Client: A phenylalanine juts from a helix at this site, on a bacterial DUF1016 N-terminal domain-containing protein. I have a three-helix minibinder to edit against it.

Target: MKQLNKKYNDEDNMLVNDLRSIVSKARSKAFAAVNYSLVERNWRIGQRIVEEEQNGASRAEYGKHVIEVASAALTEEFGKGFSETNIRTFRKFFLIFNDLEIQQTLSAESNLPKHQTLSDESSLLPQKGQTQSAQSELRLLPWSHYERLIRVEDKKAREWYAKEAFEQGWSFRTLNRNINILYYERLLISWSI

Starting binder: SEQELLNAFWDLVIQVAAGAITNEEASEELEELEDAFAEMEESMDEDIADEIEDISHNLDGAL

Computed backbone of the complex, before any changes:
């Protein structure tokens, strides 16, 4: 379908398209691996912050202290990305998404069998066809999308935007625009008729 | 070109995922790629720009 079709015969076009697909799948797999680690890290940090706040008798001043200590320590050892604002974002992310597929996915990995003879490298998902789909098997959005979604106050809207972004493969720009123009809320008005 | 820039962002993702580059080295490369993106963005195909932005934001968070 690209300009390569004009340059090559049918057999060559099939080869090139297959090779292109192989490269694209490898790219998507690398992105998903980086994203999984980032999402897991941020969720686990948020979890641990909430646990510490609960252990400190839930006083507001102790909660502020926990975030200040976490930010200072993580920034000193690991560098940028652990501002107090970011730590609060991780905390909020955990609180909002703790009963979703993220929590279930992370728990399942900790119980993963040691050695298994499934087909080789892909995810363990047996579904065919859906490009594992990438999004299907883990149902994780890019971290940037979660950062935007936690700022959507209405839970039903947030869940709708998360589902649509995942199913439709929205870029961050598309997700952000659709939230800003109240796309879901406009659909609700249309559905009420 | 915009395709060469997109490929460079993807190569960085692969290097980070493979553990073949330190976070410090990846952050330096990312900054160079982001500077090049800022210079090209206005003339760039929107789909390519969107893809680069998604990669860039993901790498910024991971590094």
């Amino acid at each position: 379908m690209k300009q390569l079709n004009k340059k090559y015969n049918d057999e060559d076009n099939m080869l090139v398209n297959d090779l292109r697909s192989i490269v694209s799948k490898a790219r998507s797999k690398a992105f998903a691996a980086v994203n999984y680690s980032l999402v897991e890290r941020n969720w686990r940090i948020g979890q641990r912050i909430v646990e510490e706040e609960q252990n400190g008798a839930s006083r507001a001043e102790y909660g502020k202290h926990v975030i200040e200590v976490a930010s200072a320590a993580l920034t000193e050892e690991f560098g940028k990305g652990f501002s107090e604002t970011n730590i609060r974002t991780f905390r909020k992310f955990f609180l909002i998404f703790n009963d979703l597929e993220i929590q279930q996915t992370l728990s399942a990995e900790s119980n993963l069998p040691k050695h298994q003879t499934l087909s080789d490298e892909s995810s363990l998902l047996p579904q065919k066809g859906q490009t594992q789909s990438a999004q299907s098997e883990l149902r994780l959005l890019p971290w940037s999308h979660y950062e935007r979604l936690i700022r959507v106050e209405d839970k039903k809207a947030r869940e709708w935007y998360a589902k649509e972004a995942f199913e439709q493969g929205w870029s961050f720009r598309t997700l952000n625009r659709n939230i800003n123009i109240l796309y879901y809320e406009r659909l609700l008005i249309s559905w009420s008729i | 070109s915009e395709q060469e820039l997109l490929n460079a962002f993807w190569d960085l993702v692969i290097q980070v995922a493979a553990g073949a580059i330190t976070n410090e080295e990846a952050s330096e490369e990312l900054e160079e790629l982001e500077d090049a993106f800022a210079e090209m963005e206005e003339s760039m195909d929107e789909d390519i720009a969107d893809e680069i932005e998604d990669i860039s934001h993901n790498l910024d968070g991971a590094l």

Consultant: That is the target's Phe31. Every structure and binding effect I describe is computed, not measured.

Client: Binder Val13, in helix 1, rests against target Ala30 and Phe31. Does Val13Trp reduce affinity?

Consultant: Yes, predicted affinity falls sharply, and no reliable binding arrangement emerges. The indole is probably too bulky for a space that fits valine.

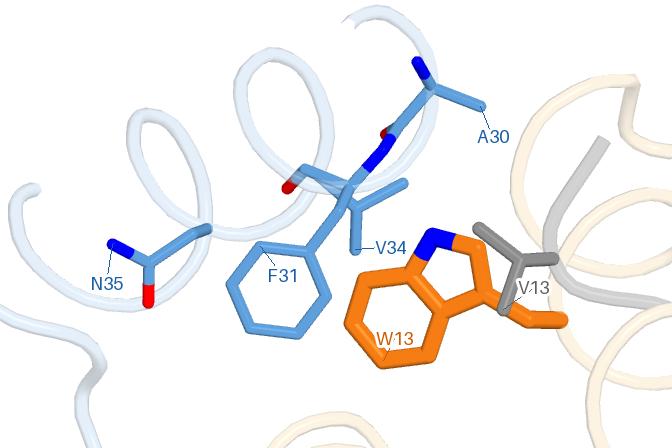
Val13Trp beside target Ala30, Phe31, Val34 and Asn35, with the old side chain gray, the new one orange and target residues blue. Each close-up shows one of several predicted models, with close polar atoms joined by dashes; the text goes by what most predictions agree on, which may be fewer bonds.

Client: Ala38, in helix 2, makes no lasting target contact. Can Ala38Glu be regarded as beneficial?

Consultant: Yes, modelled binding improves, so it joins the parent sequence, our best so far. Glu38 makes no lasting contact either, but binder His57 now meets target Phe172, and binder Asn58 meets target Val34. The benefit seems indirect.

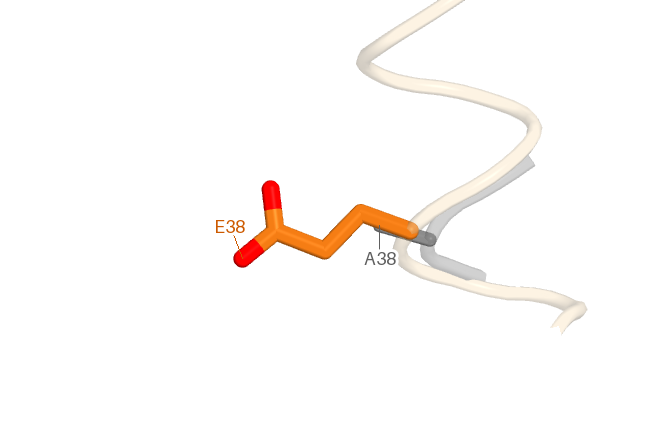
Ala38Glu, with no target residue near enough to draw.

Client: Glu46, in helix 3, grazes target Arg173. Would Glu46Asp bind less well than the parent sequence?

Consultant: Yes, it is predicted to. Aspartate still grazes Arg173, while the target's Val34 trades contact with binder Asn58 for Val16. The charge is unchanged, so glutamate's longer reach may matter.

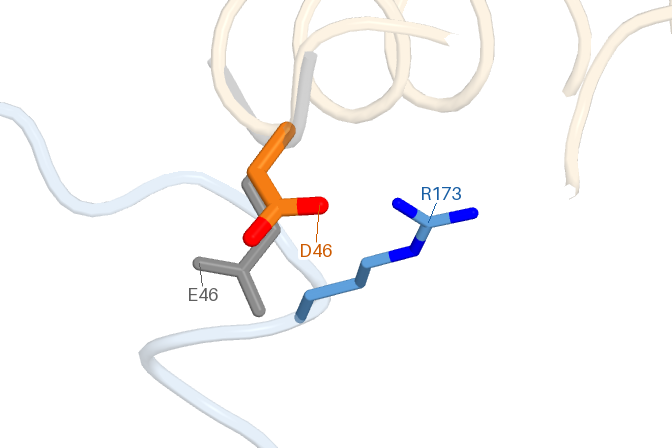
Glu46Asp near target Arg173.

Client: Asp50, in helix 3, nestles against target Ser171 and Arg173, hydrogen-bonding to the first and forming a salt bridge with the second. Would you keep Asp50Gln or drop it?

Consultant: Drop it; predicted binding suffers badly, and the complex becomes uncertain. Neutral glutamine cannot form the salt bridge, and its extra length may spoil the hydrogen bond.

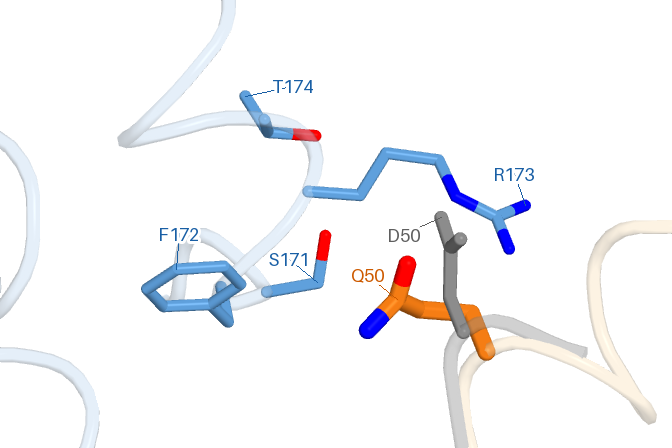
Asp50Gln beside target Ser171, Phe172, Arg173 and Thr174.

Client: Trp10, in helix 1, lies against target Arg27 and Phe31. After Trp10Tyr, does the binder bind more or less avidly?

Consultant: Less avidly, in the prediction. Tyrosine keeps Arg27 but loses Phe31, which binder Ile55 now packs against. The smaller ring apparently cannot span both partners.

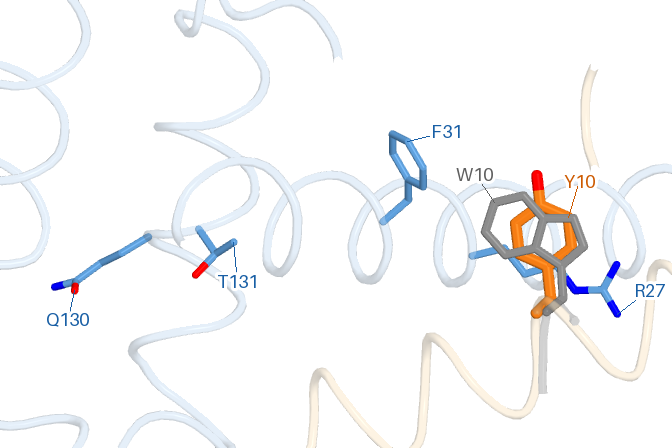
Trp10Tyr with target Arg27, Phe31, Gln130 and Thr131.

Client: Does Trp10Thr, replacing that same ring, reduce affinity?

Consultant: Yes, computed affinity drops steeply, with no dependable placement on the target. Tryptophan, tyrosine and threonine fare in order of size, suggesting that this spot needs a broad aromatic surface.

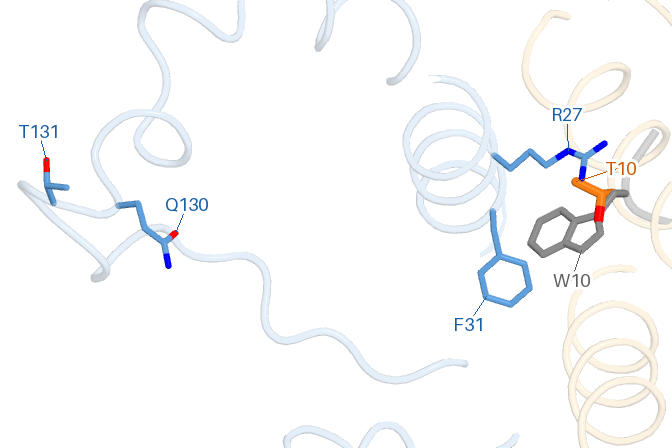
Trp10Thr with target Arg27, Phe31, Gln130 and Thr131.

Client: Ala49, in helix 3, just brushes target Arg173. Is Ala49Glu beneficial?

Consultant: No, it is predicted to be detrimental. Glu49 finds no stable partner despite the nearby arginine. It may simply add repulsion to an already acidic helix.

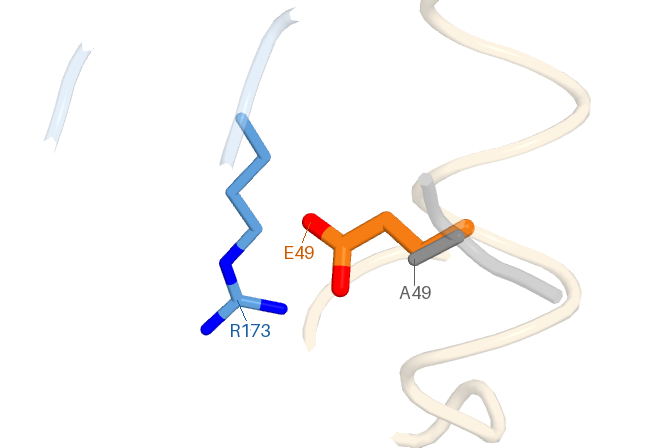
Ala49Glu near target Arg173.

Client: Glu51, also in helix 3, has no consistent target contact. Would Glu51Arg bind less well than the parent sequence?

Consultant: Yes, far less well in the model, which cannot settle on a complex. The contacts don't explain this, though reversing a charge could weaken attraction to the site's arginines.

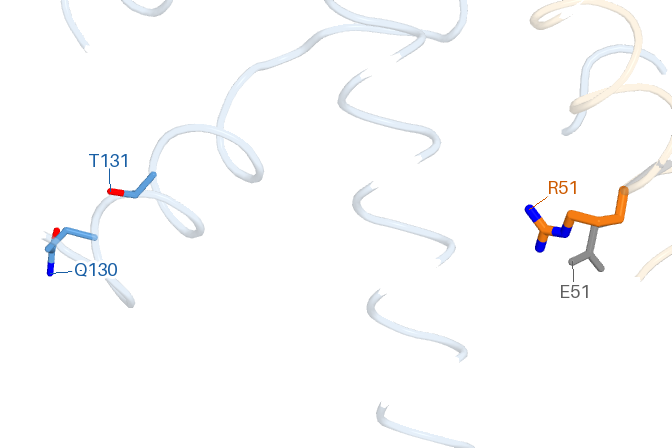
Glu51Arg near target Gln130 and Thr131.

Client: Along that helix, Glu53 forms a salt bridge with target Arg173. Keep Glu53Gln or drop it?

Consultant: Drop it; expected binding suffers. Glutamine only skims Arg173, and binder Asn58 loses target Val34. Since the side chains are nearly the same shape, charge is probably what counts.

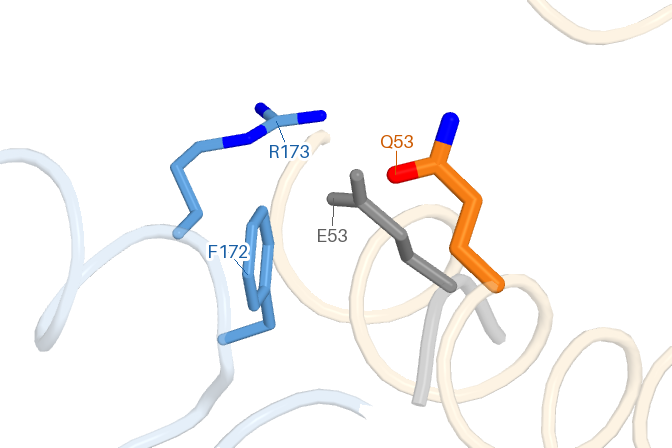
Glu53Gln beside target Phe172 and Arg173.

Client: Ile55, in helix 3, lightly touches target Phe31. Is binding more or less avid after Ile55Glu?

Consultant: Much less avid, by prediction, with no convincing bound structure. A carboxylate is likely a poor neighbour for that ring, and losing isoleucine may also loosen the binder's own packing.

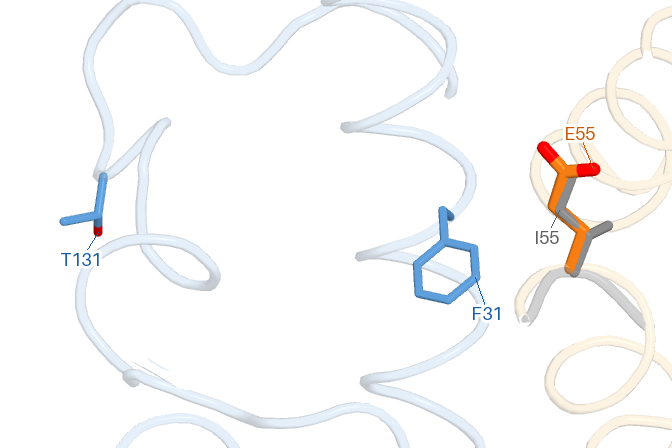
Ile55Glu near target Phe31 and Thr131.

Client: Ala17, in helix 1, sits against target Ala30. Does Ala17Val reduce affinity?

Consultant: Yes, modelled affinity falls a long way, and the binder's position becomes unclear. Two facing alanines let helices approach closely, so valine's branch probably wedges them apart.

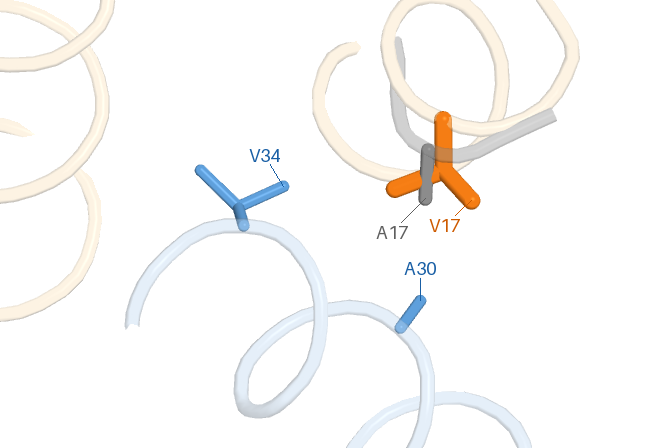
Ala17Val beside target Ala30 and Val34.

Client: Asp54, in helix 3, touches target Ser171 and hydrogen-bonds to the backbone of Phe172. Can Asp54Tyr be considered beneficial?

Consultant: No, the prediction makes it highly detrimental and offers no trustworthy complex. A small carboxylate suits a backbone amide, whereas tyrosine likely loses that bond and crowds the surroundings.

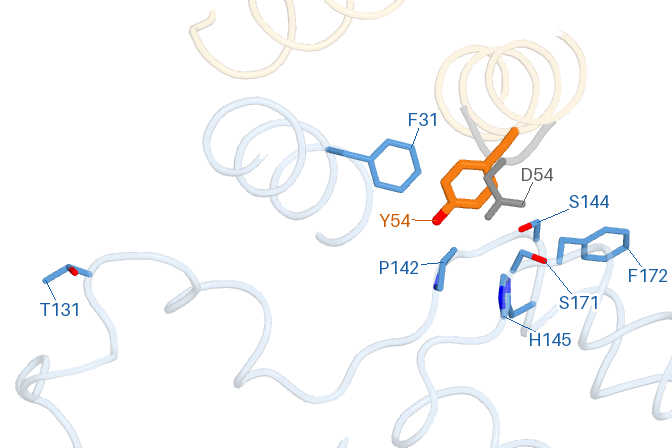
Asp54Tyr among target Phe31, Thr131, Pro142, Ser144, His145, Ser171 and Phe172.

Client: Gly61, near the end of helix 3, hydrogen-bonds through its backbone to target Arg41. Would Gly61Leu bind less well than the parent sequence?

Consultant: Yes, it is expected to bind far less well, and no clear docking survives. Having no side chain may be what lets this backbone get close to Arg41.

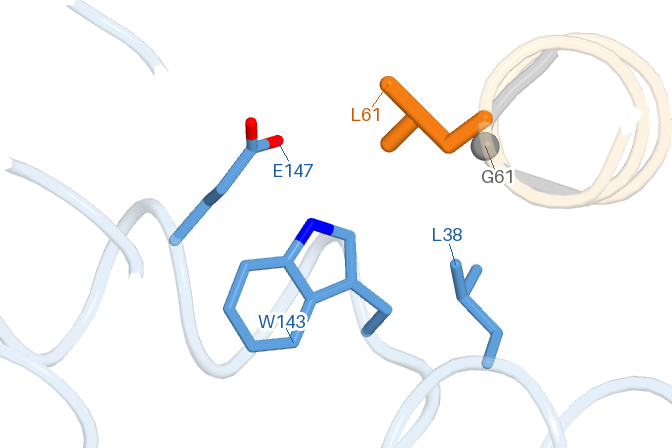
Gly61Leu near target Leu38, Trp143 and Glu147.

Client: Val16, in helix 1, makes glancing contact with target Val34. Would you keep Val16Lys or drop it?

Consultant: Either way; predicted binding hardly shifts, so the parent sequence stays. Lysine also grazes Val34, although binder Asn58 loses its contact there. This position probably lies at the rim, where a charge can reach water.

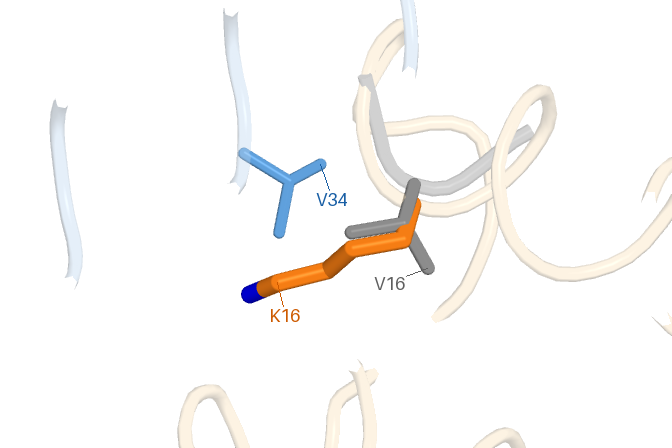
Val16Lys near target Val34.

Client: Asn58, in helix 3, presses against target Phe31 and Val34. After Asn58Leu, is binding more or less avid?

Consultant: Far more avid, according to the prediction, so this edit is carried forward. Leucine keeps both contacts and adds target Asn35, while binder Glu53 now packs against target Arg173. Replacing a polar amide with a similarly sized hydrocarbon likely suits this greasy patch.

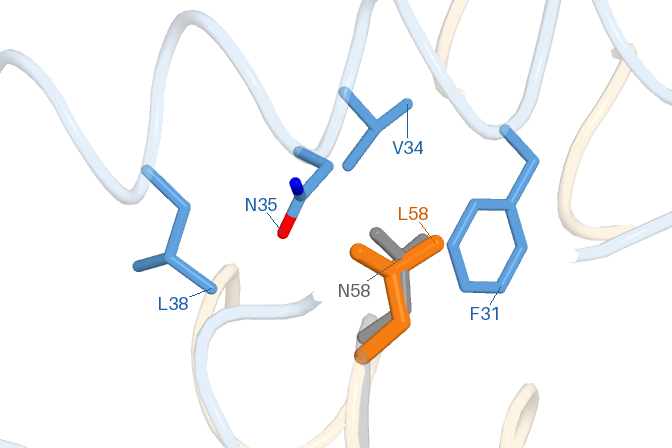
Asn58Leu beside target Phe31, Val34, Asn35 and Leu38.

Client: Which design comes out best overall?

Consultant: Ala38Glu/Asn58Leu, which is predicted to bind far better than the starting binder and has a confidently modelled interface.

Final binder: SEQELLNAFWDLVIQVAAGAITNEEASEELEELEDAFEEMEESMDEDIADEIEDISHLLDGAL

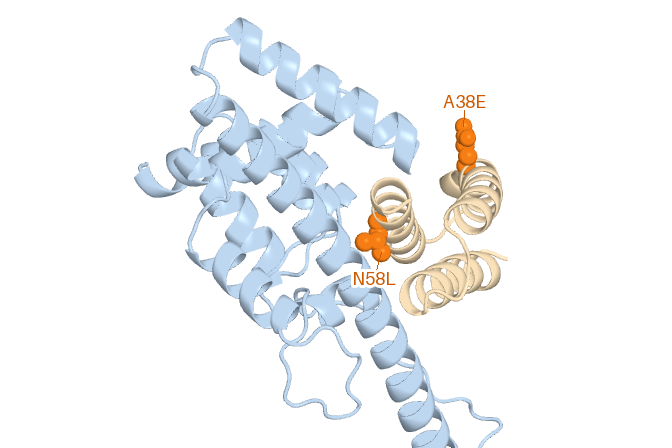
The whole final complex, with the target pale blue, the binder pale orange and the side chains changed by Ala38Glu/Asn58Leu as orange spheres.

Client: So what does this target want from a binder?

Consultant: The predictions favor a snug nonpolar face over the target's Ala30, Phe31 and Val34. On the binder, that means broad Trp10, compact Val13, tiny Ala17 and hydrophobic Leu58, with Ile55 kept nonpolar nearby.

They also favor well-placed acids. Binder Asp50 and Glu53 pair with target Arg173, and Asp54 bonds to the backbone of target Phe172. In the final model, binder Glu41 also pairs with target Arg173, and Glu46 with target Arg177. Glutamate is preferred at binder positions 38 and 51 too, for less obvious reasons. Binder Asn7 and Gly61 hydrogen-bond to target Arg27 and Arg41 respectively, and His57 rests on target Ser144 and Phe172, though Asn7 and His57 are untested by edits.

On the binder, the predictions argue against adding bulk at 13, 17, 54 or 61, shrinking Trp10 or Glu46, and removing the negative charge at 50, 51 or 53. Position 16 tolerates lysine, but extra acid is not welcome everywhere: avoid glutamate at 49 and especially at 55.